Client: Which surface does my nanobody cover on its target, bacterial ribosome-binding factor A?

The target sequence is: MSRRTEQVAEAIKHETSLIIQRELKDPRLGFVTITRAEVSPDLRHSKVFFSVLGTEEEKKASLEVLKRASRFLRHELSRHLSLRYVPELHFEFDIAIEHGEKIQRLLHQLEEEAKLNPPQITESRTASRDDEAEAEKVEQEE

The starting binder is: QVQLVETGGGLVQPGGSLRLSCTASGFDDYDFIMTWYRQAPGKQRELVAVINVFRGRTNYTDSVRGRFTISRDNTKNMVYLQMNSLKPEDTAVYYCNVLHSDSWGQGTQVTVSS

Modelled complex:
Amino acid sequence: MSRRTEQVAEAIKHETSLIIQRELKDPRLGFVTITRAEVSPDLRHSKVFFSVLGTEEEKKASLEVLKRASRFLRHELSRHLSLRYVPELHFEFDIAIEHGEKIQRLLHQLEEEAKLNPPQITESRTASRDDEAEAEKVEQEE
Amino acid sequence: QVQLVETGGGLVQPGGSLRLSCTASGFDDYDFIMTWYRQAPGKQRELVAVINVFRGRTNYTDSVRGRFTISRDNTKNMVYLQMNSLKPEDTAVYYCNVLHSDSWGQGTQVTVSS
Repeated sequence: MSRRTEQVAEAIKHETSLIIQRELKDPRLGFVTITRAEVSPDLRHSKVFFSVLGTEEEKKASLEVLKRASRFLRHELSRHLSLRYVPELHFEFDIAIEHGEKIQRLLHQLEEEAKLNPPQITESRTASRDDEAEAEKVEQEE
Repeated sequence: QVQLVETGGGLVQPGGSLRLSCTASGFDDYDFIMTWYRQAPGKQRELVAVINVFRGRTNYTDSVRGRFTISRDNTKNMVYLQMNSLKPEDTAVYYCNVLHSDSWGQGTQVTVSS
């Protein structure tokens, strides 16, 4: 881990975000946000993490668009970065953000099911779902 | 840092219209996904509308589709939510934001009642 790789990763995040919105015209590209980037120590490879606001189909389509465009995006980055070698780009969903959204949907679904199926109102002093509280703590790192 | 001020709320009869405005400052050039959320008493904040300001693409939650329109005026750093055919179920505090931002304004109250 080095200050240089952090600086390069931040530059990749910033410039890739702008280039994607300015240059990619594929209508299947959803509401994409680049959330972070990592760069290998030798500066030859970069993971570019992203989120998509939308359905699972929109997420999958956006990933396909980004993968197909990775060589183009790398070329455009070379015009904005002062590097001898621009890293190859590998797009991945940001699992921490996707995991947080999934947990919130699950909690909402459990609340809705409880409203629909309460033959009795059972409040709790009984063993509650402590596991859900622990999972929410983990997701708050964003 | 993004700072957001929502205005334009008020009391309106069912079937009426309101236009909400959001004044943004501290907005970066790459903050291009703008949102409106709403929160009714006792409920979670829910996404209402989203716009990508570079592409002009919009989307809406199903309950407002066809009635609400999100837009932006880049020359004034303003985001709008035009709300038509308002229903009592639309009663809530409305908030605008940049996607994934933790900074929130005070919101603007919309009340739809006879």

Consultant: It covers a helix running through target H14, L18 and Q21, the following loop with F31, and neighbouring strands and a loop bearing T33, S51 and L53. Binder CDR1 and CDR2 share the helix and F31, while CDR3 lies by the strands. Numbering is sequential along each chain, not by an antibody scheme. All structures and binding changes here are computed, not measured.

Client: If we swap in L99W, does the binder hold on any differently?

Consultant: Yes, it is predicted to hold on better. In CDR3, L99 rests only against target L53, whereas tryptophan also reaches T33, S51 and V52. Its broad ring probably covers strand surface that leucine leaves open. This replacement is carried forward.

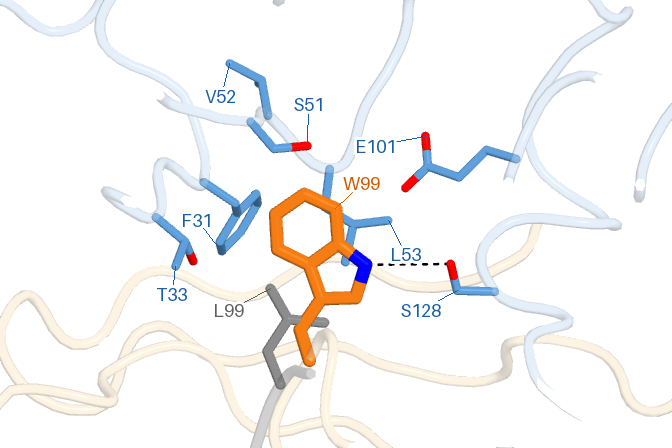
L99W, with the old side chain gray, the new one orange, and target residues including T33, S51, V52 and L53 blue. Throughout, dashed lines are the polar contacts of just the one model drawn; the description keeps to bonds found in a majority of the models.

Client: Does F54V impair binding relative to the best design so far?

Consultant: No, predicted binding is left intact. In CDR2, F54 lies against target Q21 and R22, and valine keeps only Q21. A smaller hydrophobic group seems sufficient, even though binder R55 loses hydrogen bonds to target Q21 and the I20 backbone. With no gain, F54 stays.

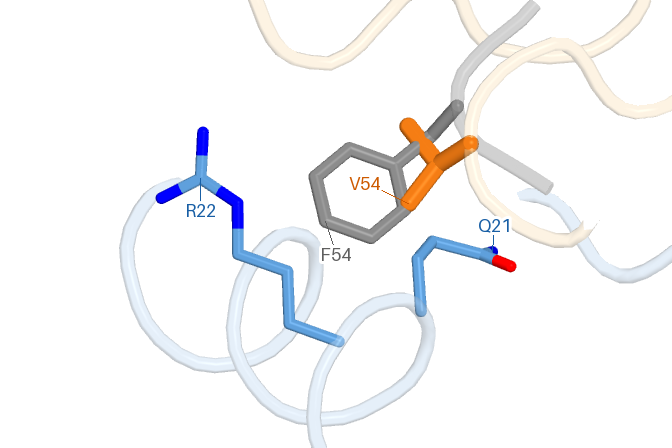
F54V beside target Q21 and R22.

Client: Explain what N52E does to binding.

Consultant: It impairs predicted binding. In CDR2, N52 touches target F31 and hydrogen-bonds to Q21. Glutamate keeps F31 but loses the bond, and the binder shifts. A longer, charged side chain with no amide donor probably fits this spot poorly.

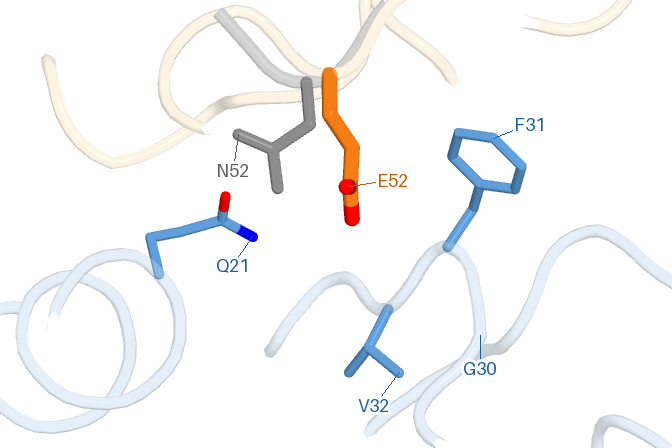
N52E near target Q21, G30, F31 and V32.

Client: With F54N, does the hold change?

Consultant: Yes, the predicted hold is far weaker. This candidate cannot be placed reliably on the target, so its contacts are unknown. A polar amide may be a poor substitute for a ring lying along target Q21 and R22.

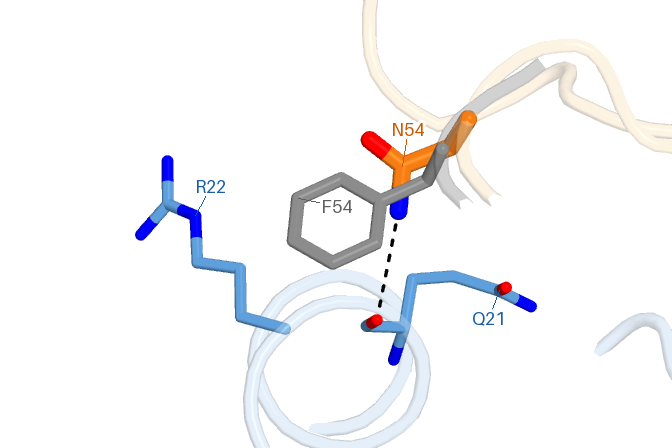
F54N with target Q21 and R22.

Client: Does I51F impair binding?

Consultant: Yes, severely, in the prediction. Both side chains at this CDR2 position merely graze target F31, and binder R55 loses its hydrogen bond to target Q21. That hardly explains so large a drop, though the extra bulk may disturb the binder's own loop.

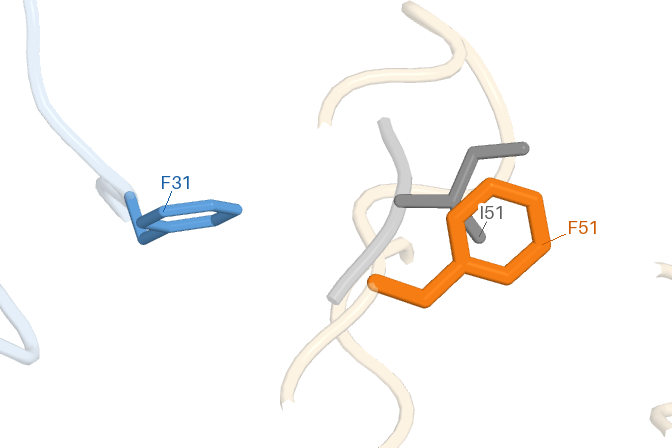
I51F near target F31.

Client: What does F54S do to binding?

Consultant: It greatly impairs modelled binding. Serine only brushes target Q21 and gives up R22. The binder shifts, and its R55 loses the same bonds as with valine. Since valine is tolerated, the likelier cause is the loss of nonpolar packing.

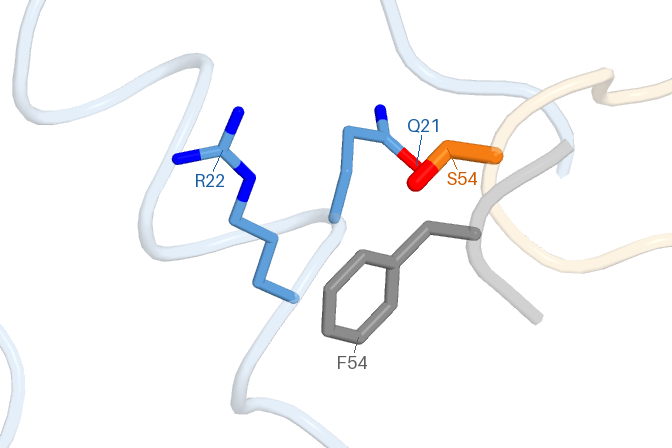
F54S beside target Q21 and R22.

Client: If we swap in F32L, is the grip any different?

Consultant: Yes, it is predicted to loosen. In the best design so far, F32 in CDR1 spans target L18 and Q21. Leucine reaches only Q21, and binder R55 loses its bond to that glutamine. The ring's reach along the helix seems useful.

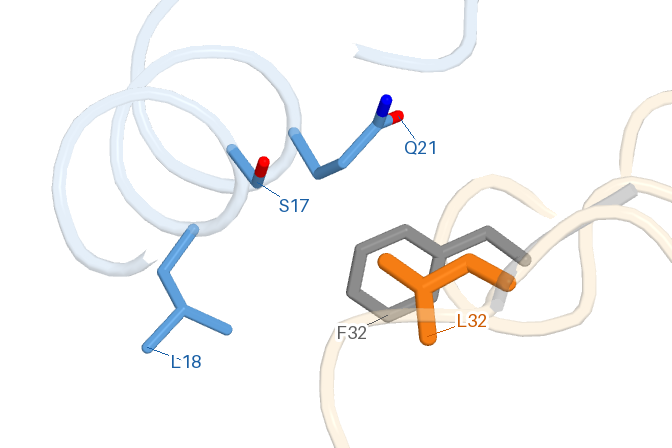
F32L with target S17, L18 and Q21.

Client: Does F32G impair binding?

Consultant: Yes, computed binding is impaired. Glycine makes no lasting contact with the target, and binder R55 again loses its bond to target Q21. Both replacements of binder F32 give up target L18, suggesting that this hydrophobic contact matters.

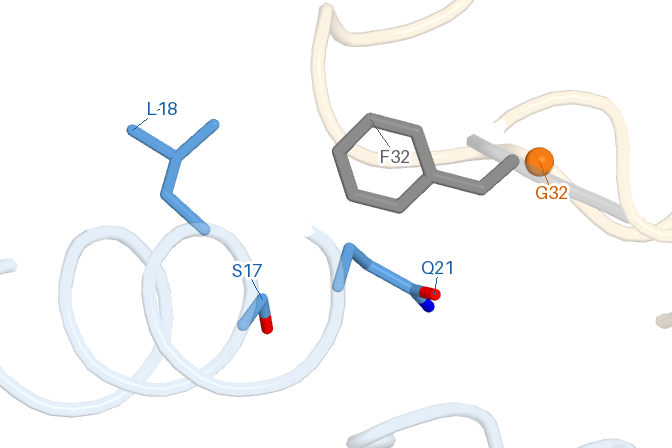
F32G with target S17, L18 and Q21.

Client: Explain the effect of I51W.

Consultant: Predicted binding falls sharply. Tryptophan, like isoleucine, scarcely meets target F31, but the binder moves. Its F54 leaves target R22, and its R55 loses bonds to target Q21 and the I20 backbone. As with phenylalanine, bulk here may distort CDR2.

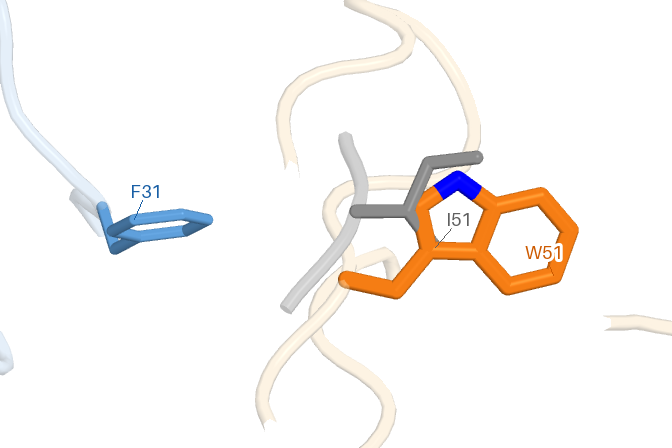
I51W near target F31.

Client: Does the binder hold on differently with Y30D?

Consultant: Yes, it loses some hold in the prediction. In CDR1, Y30 lies along target H14, S17 and L18 and hydrogen-bonds to E10. Aspartate trades all that for a salt bridge to target K13, and the binder shifts. The charge pair apparently cannot replace broad packing on the helix.

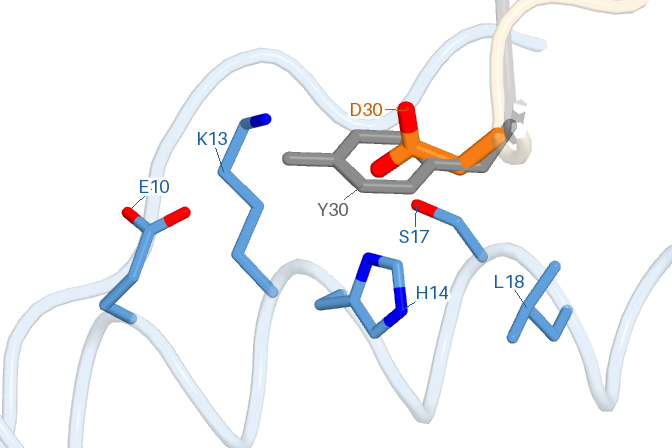
Y30D with target E10, K13, H14, S17 and L18.

Client: Does I33L impair binding?

Consultant: Yes, binding is expected to weaken. Either side chain at this CDR1 position sits against target F31, so the contacts do not explain the result. Isoleucine's branching may simply fit better.

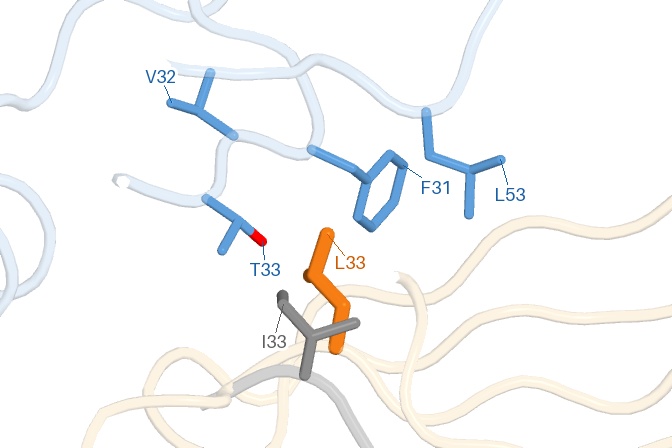
I33L near target F31, V32, T33 and L53.

Client: What does W99D do to binding?

Consultant: It greatly impairs predicted binding, and no dependable arrangement of the complex emerges. Tryptophan covers target T33, S51, V52 and L53. A short, charged aspartate probably cannot supply that packing and would be costly to bury.

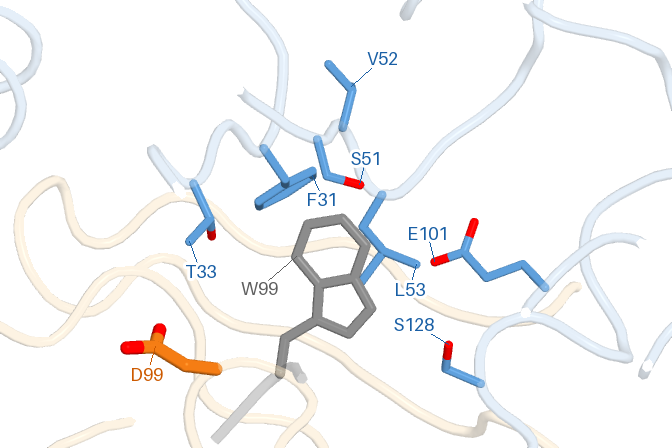
W99D laid onto the earlier design's pose, with target T33, S51, V52 and L53.

Client: If we swap in H100L, does the hold change?

Consultant: Yes, the predicted hold improves. In CDR3, H100 contacts target T33, S51 and I97, with a hydrogen bond to S51. Leucine keeps just T33 and I97, whose nonpolar surfaces may suit it better. Elsewhere, binder R57 gains a bond to the target P27 backbone, while binder Q44 leaves target H108. L99W/H100L becomes the best design so far.

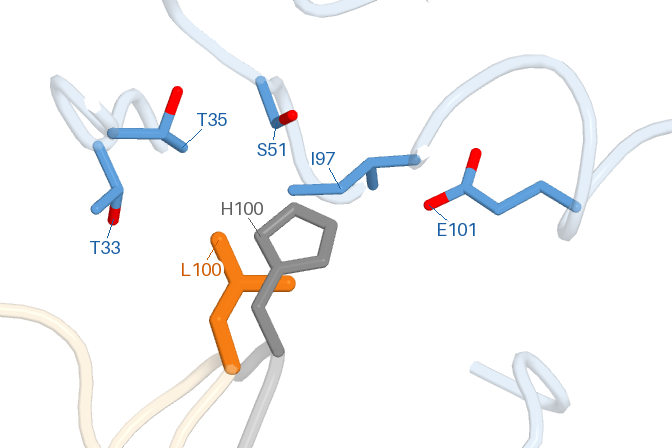
H100L among target T33, S51 and I97.

Client: Does R57L impair binding of that design?

Consultant: Yes, modelled binding is impaired. In CDR2, R57 rests on target F31 and hydrogen-bonds to the P27 and L29 backbone. Leucine retains only F31. Binder R55 also rearranges, exchanging its bonds to target I20, Q21 and L24 for one to the L29 backbone, which may contribute to the loss.

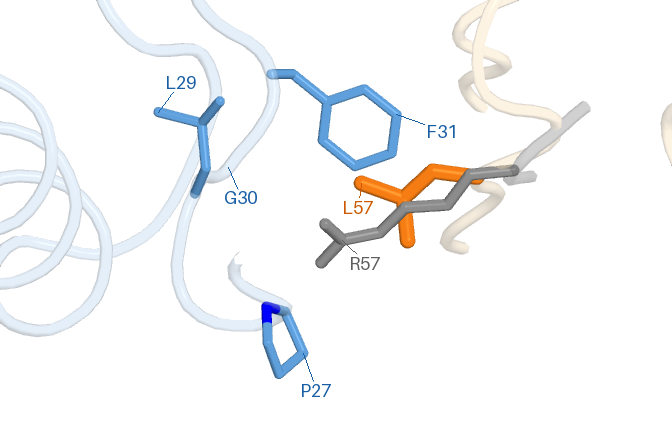
R57L beside target P27, L29, G30 and F31.

Client: Explain what R57S does.

Consultant: It leaves predicted binding about unchanged, so R57 stays. Serine also retains only target F31, so the arginine's bonds appear dispensable. Here, however, binder R55 keeps its bonds to the target I20 and L24 backbone, which may be why serine fares better than leucine.

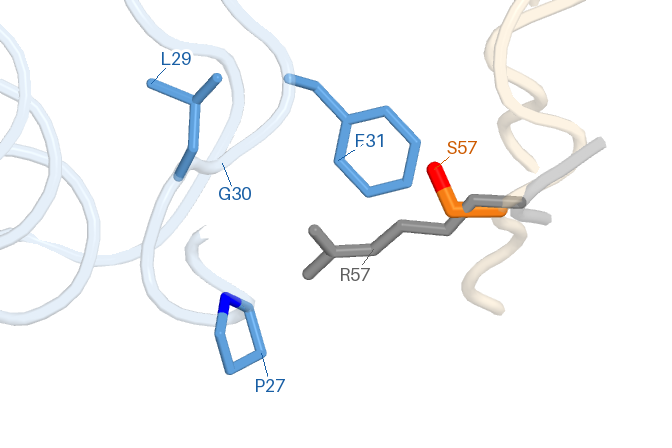
R57S beside target P27, L29, G30 and F31.

Client: With T35S in the binder, is the hold any different?

Consultant: Yes, it is predicted to weaken. This CDR1 threonine just skims target L53, while serine has no stable contact, and binder D29 loses a hydrogen bond to target H14. The missing methyl may support local packing, but the contacts leave the cause unclear.

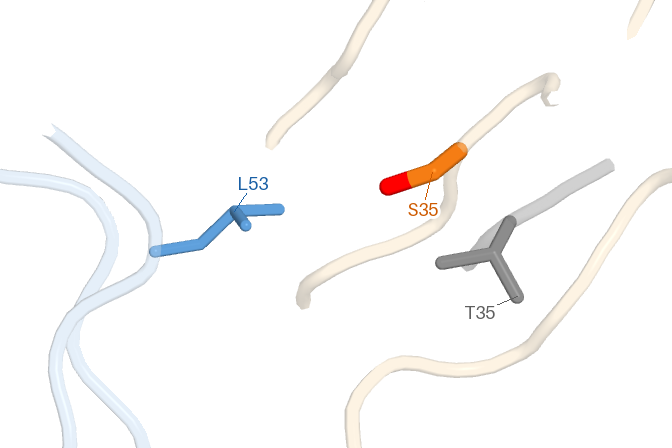
Binder T35S near target L53.

Client: Does D102M impair binding?

Consultant: No, computed binding is left intact. Neither residue at this CDR3 position engages the target steadily, so methionine probably has nothing to pack against. Binder R57 loses its bond to target P27 at no evident cost, and D102 stays.

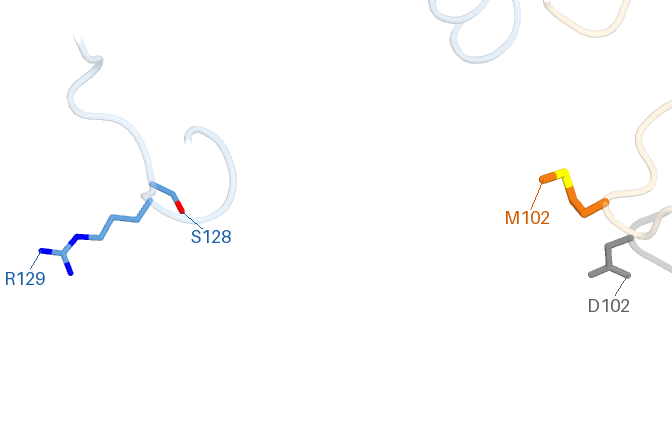
D102M with target S128 and R129.

Client: What does D102P do to binding?

Consultant: It leaves predicted binding essentially unchanged and is not kept. Like aspartate, proline makes no persistent target contact, and the loop seems to tolerate its rigidity.

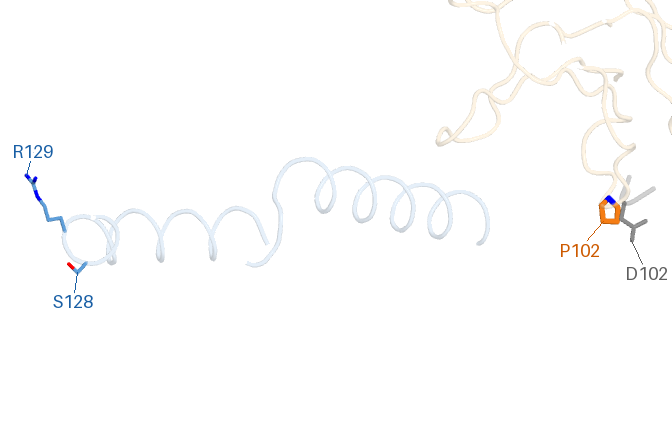
D102P with target S128 and R129.

Client: Which candidate is best overall?

Consultant: L99W/H100L, which is predicted to bind far better than the start and has a confidently modelled interface.

Its sequence is: QVQLVETGGGLVQPGGSLRLSCTASGFDDYDFIMTWYRQAPGKQRELVAVINVFRGRTNYTDSVRGRFTISRDNTKNMVYLQMNSLKPEDTAVYYCNVWLSDSWGQGTQVTVSS

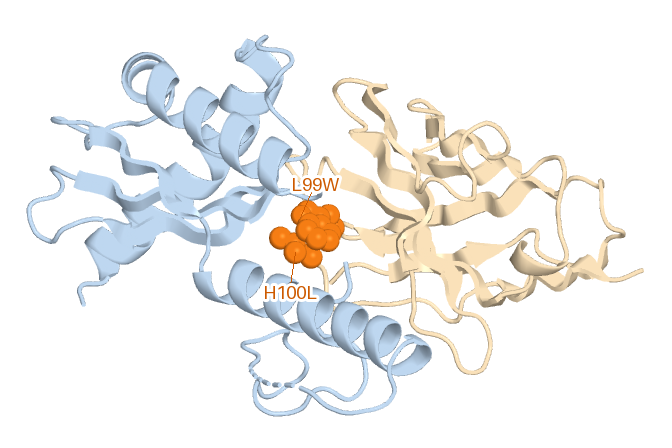
The whole final complex, with the target pale blue, the binder pale orange, and the L99W/H100L side chains as orange spheres.

Client: So what does this target want from a binder?

Consultant: The predictions favor hydrophobic CDR3 side chains over the strands, with tryptophan at 99 against target L53 and leucine at 100 against target T33 and I97. Along the helix, they favor the binder's aromatic Y30 and F32, a nonpolar residue at 54, and N52 hydrogen-bonding to target Q21. Binder I33, V50 and N59 surround target F31, while binder R55 bonds to the target backbone. Binder position 57 accepts arginine or serine, and 102 is permissive.

In the binder, they argue against aromatic bulk at 51, small polar residues at 54, acidic residues at 30, 52 or 99, smaller side chains at 32, and leucine at 57. Even the conservative replacements I33L and T35S are best avoided.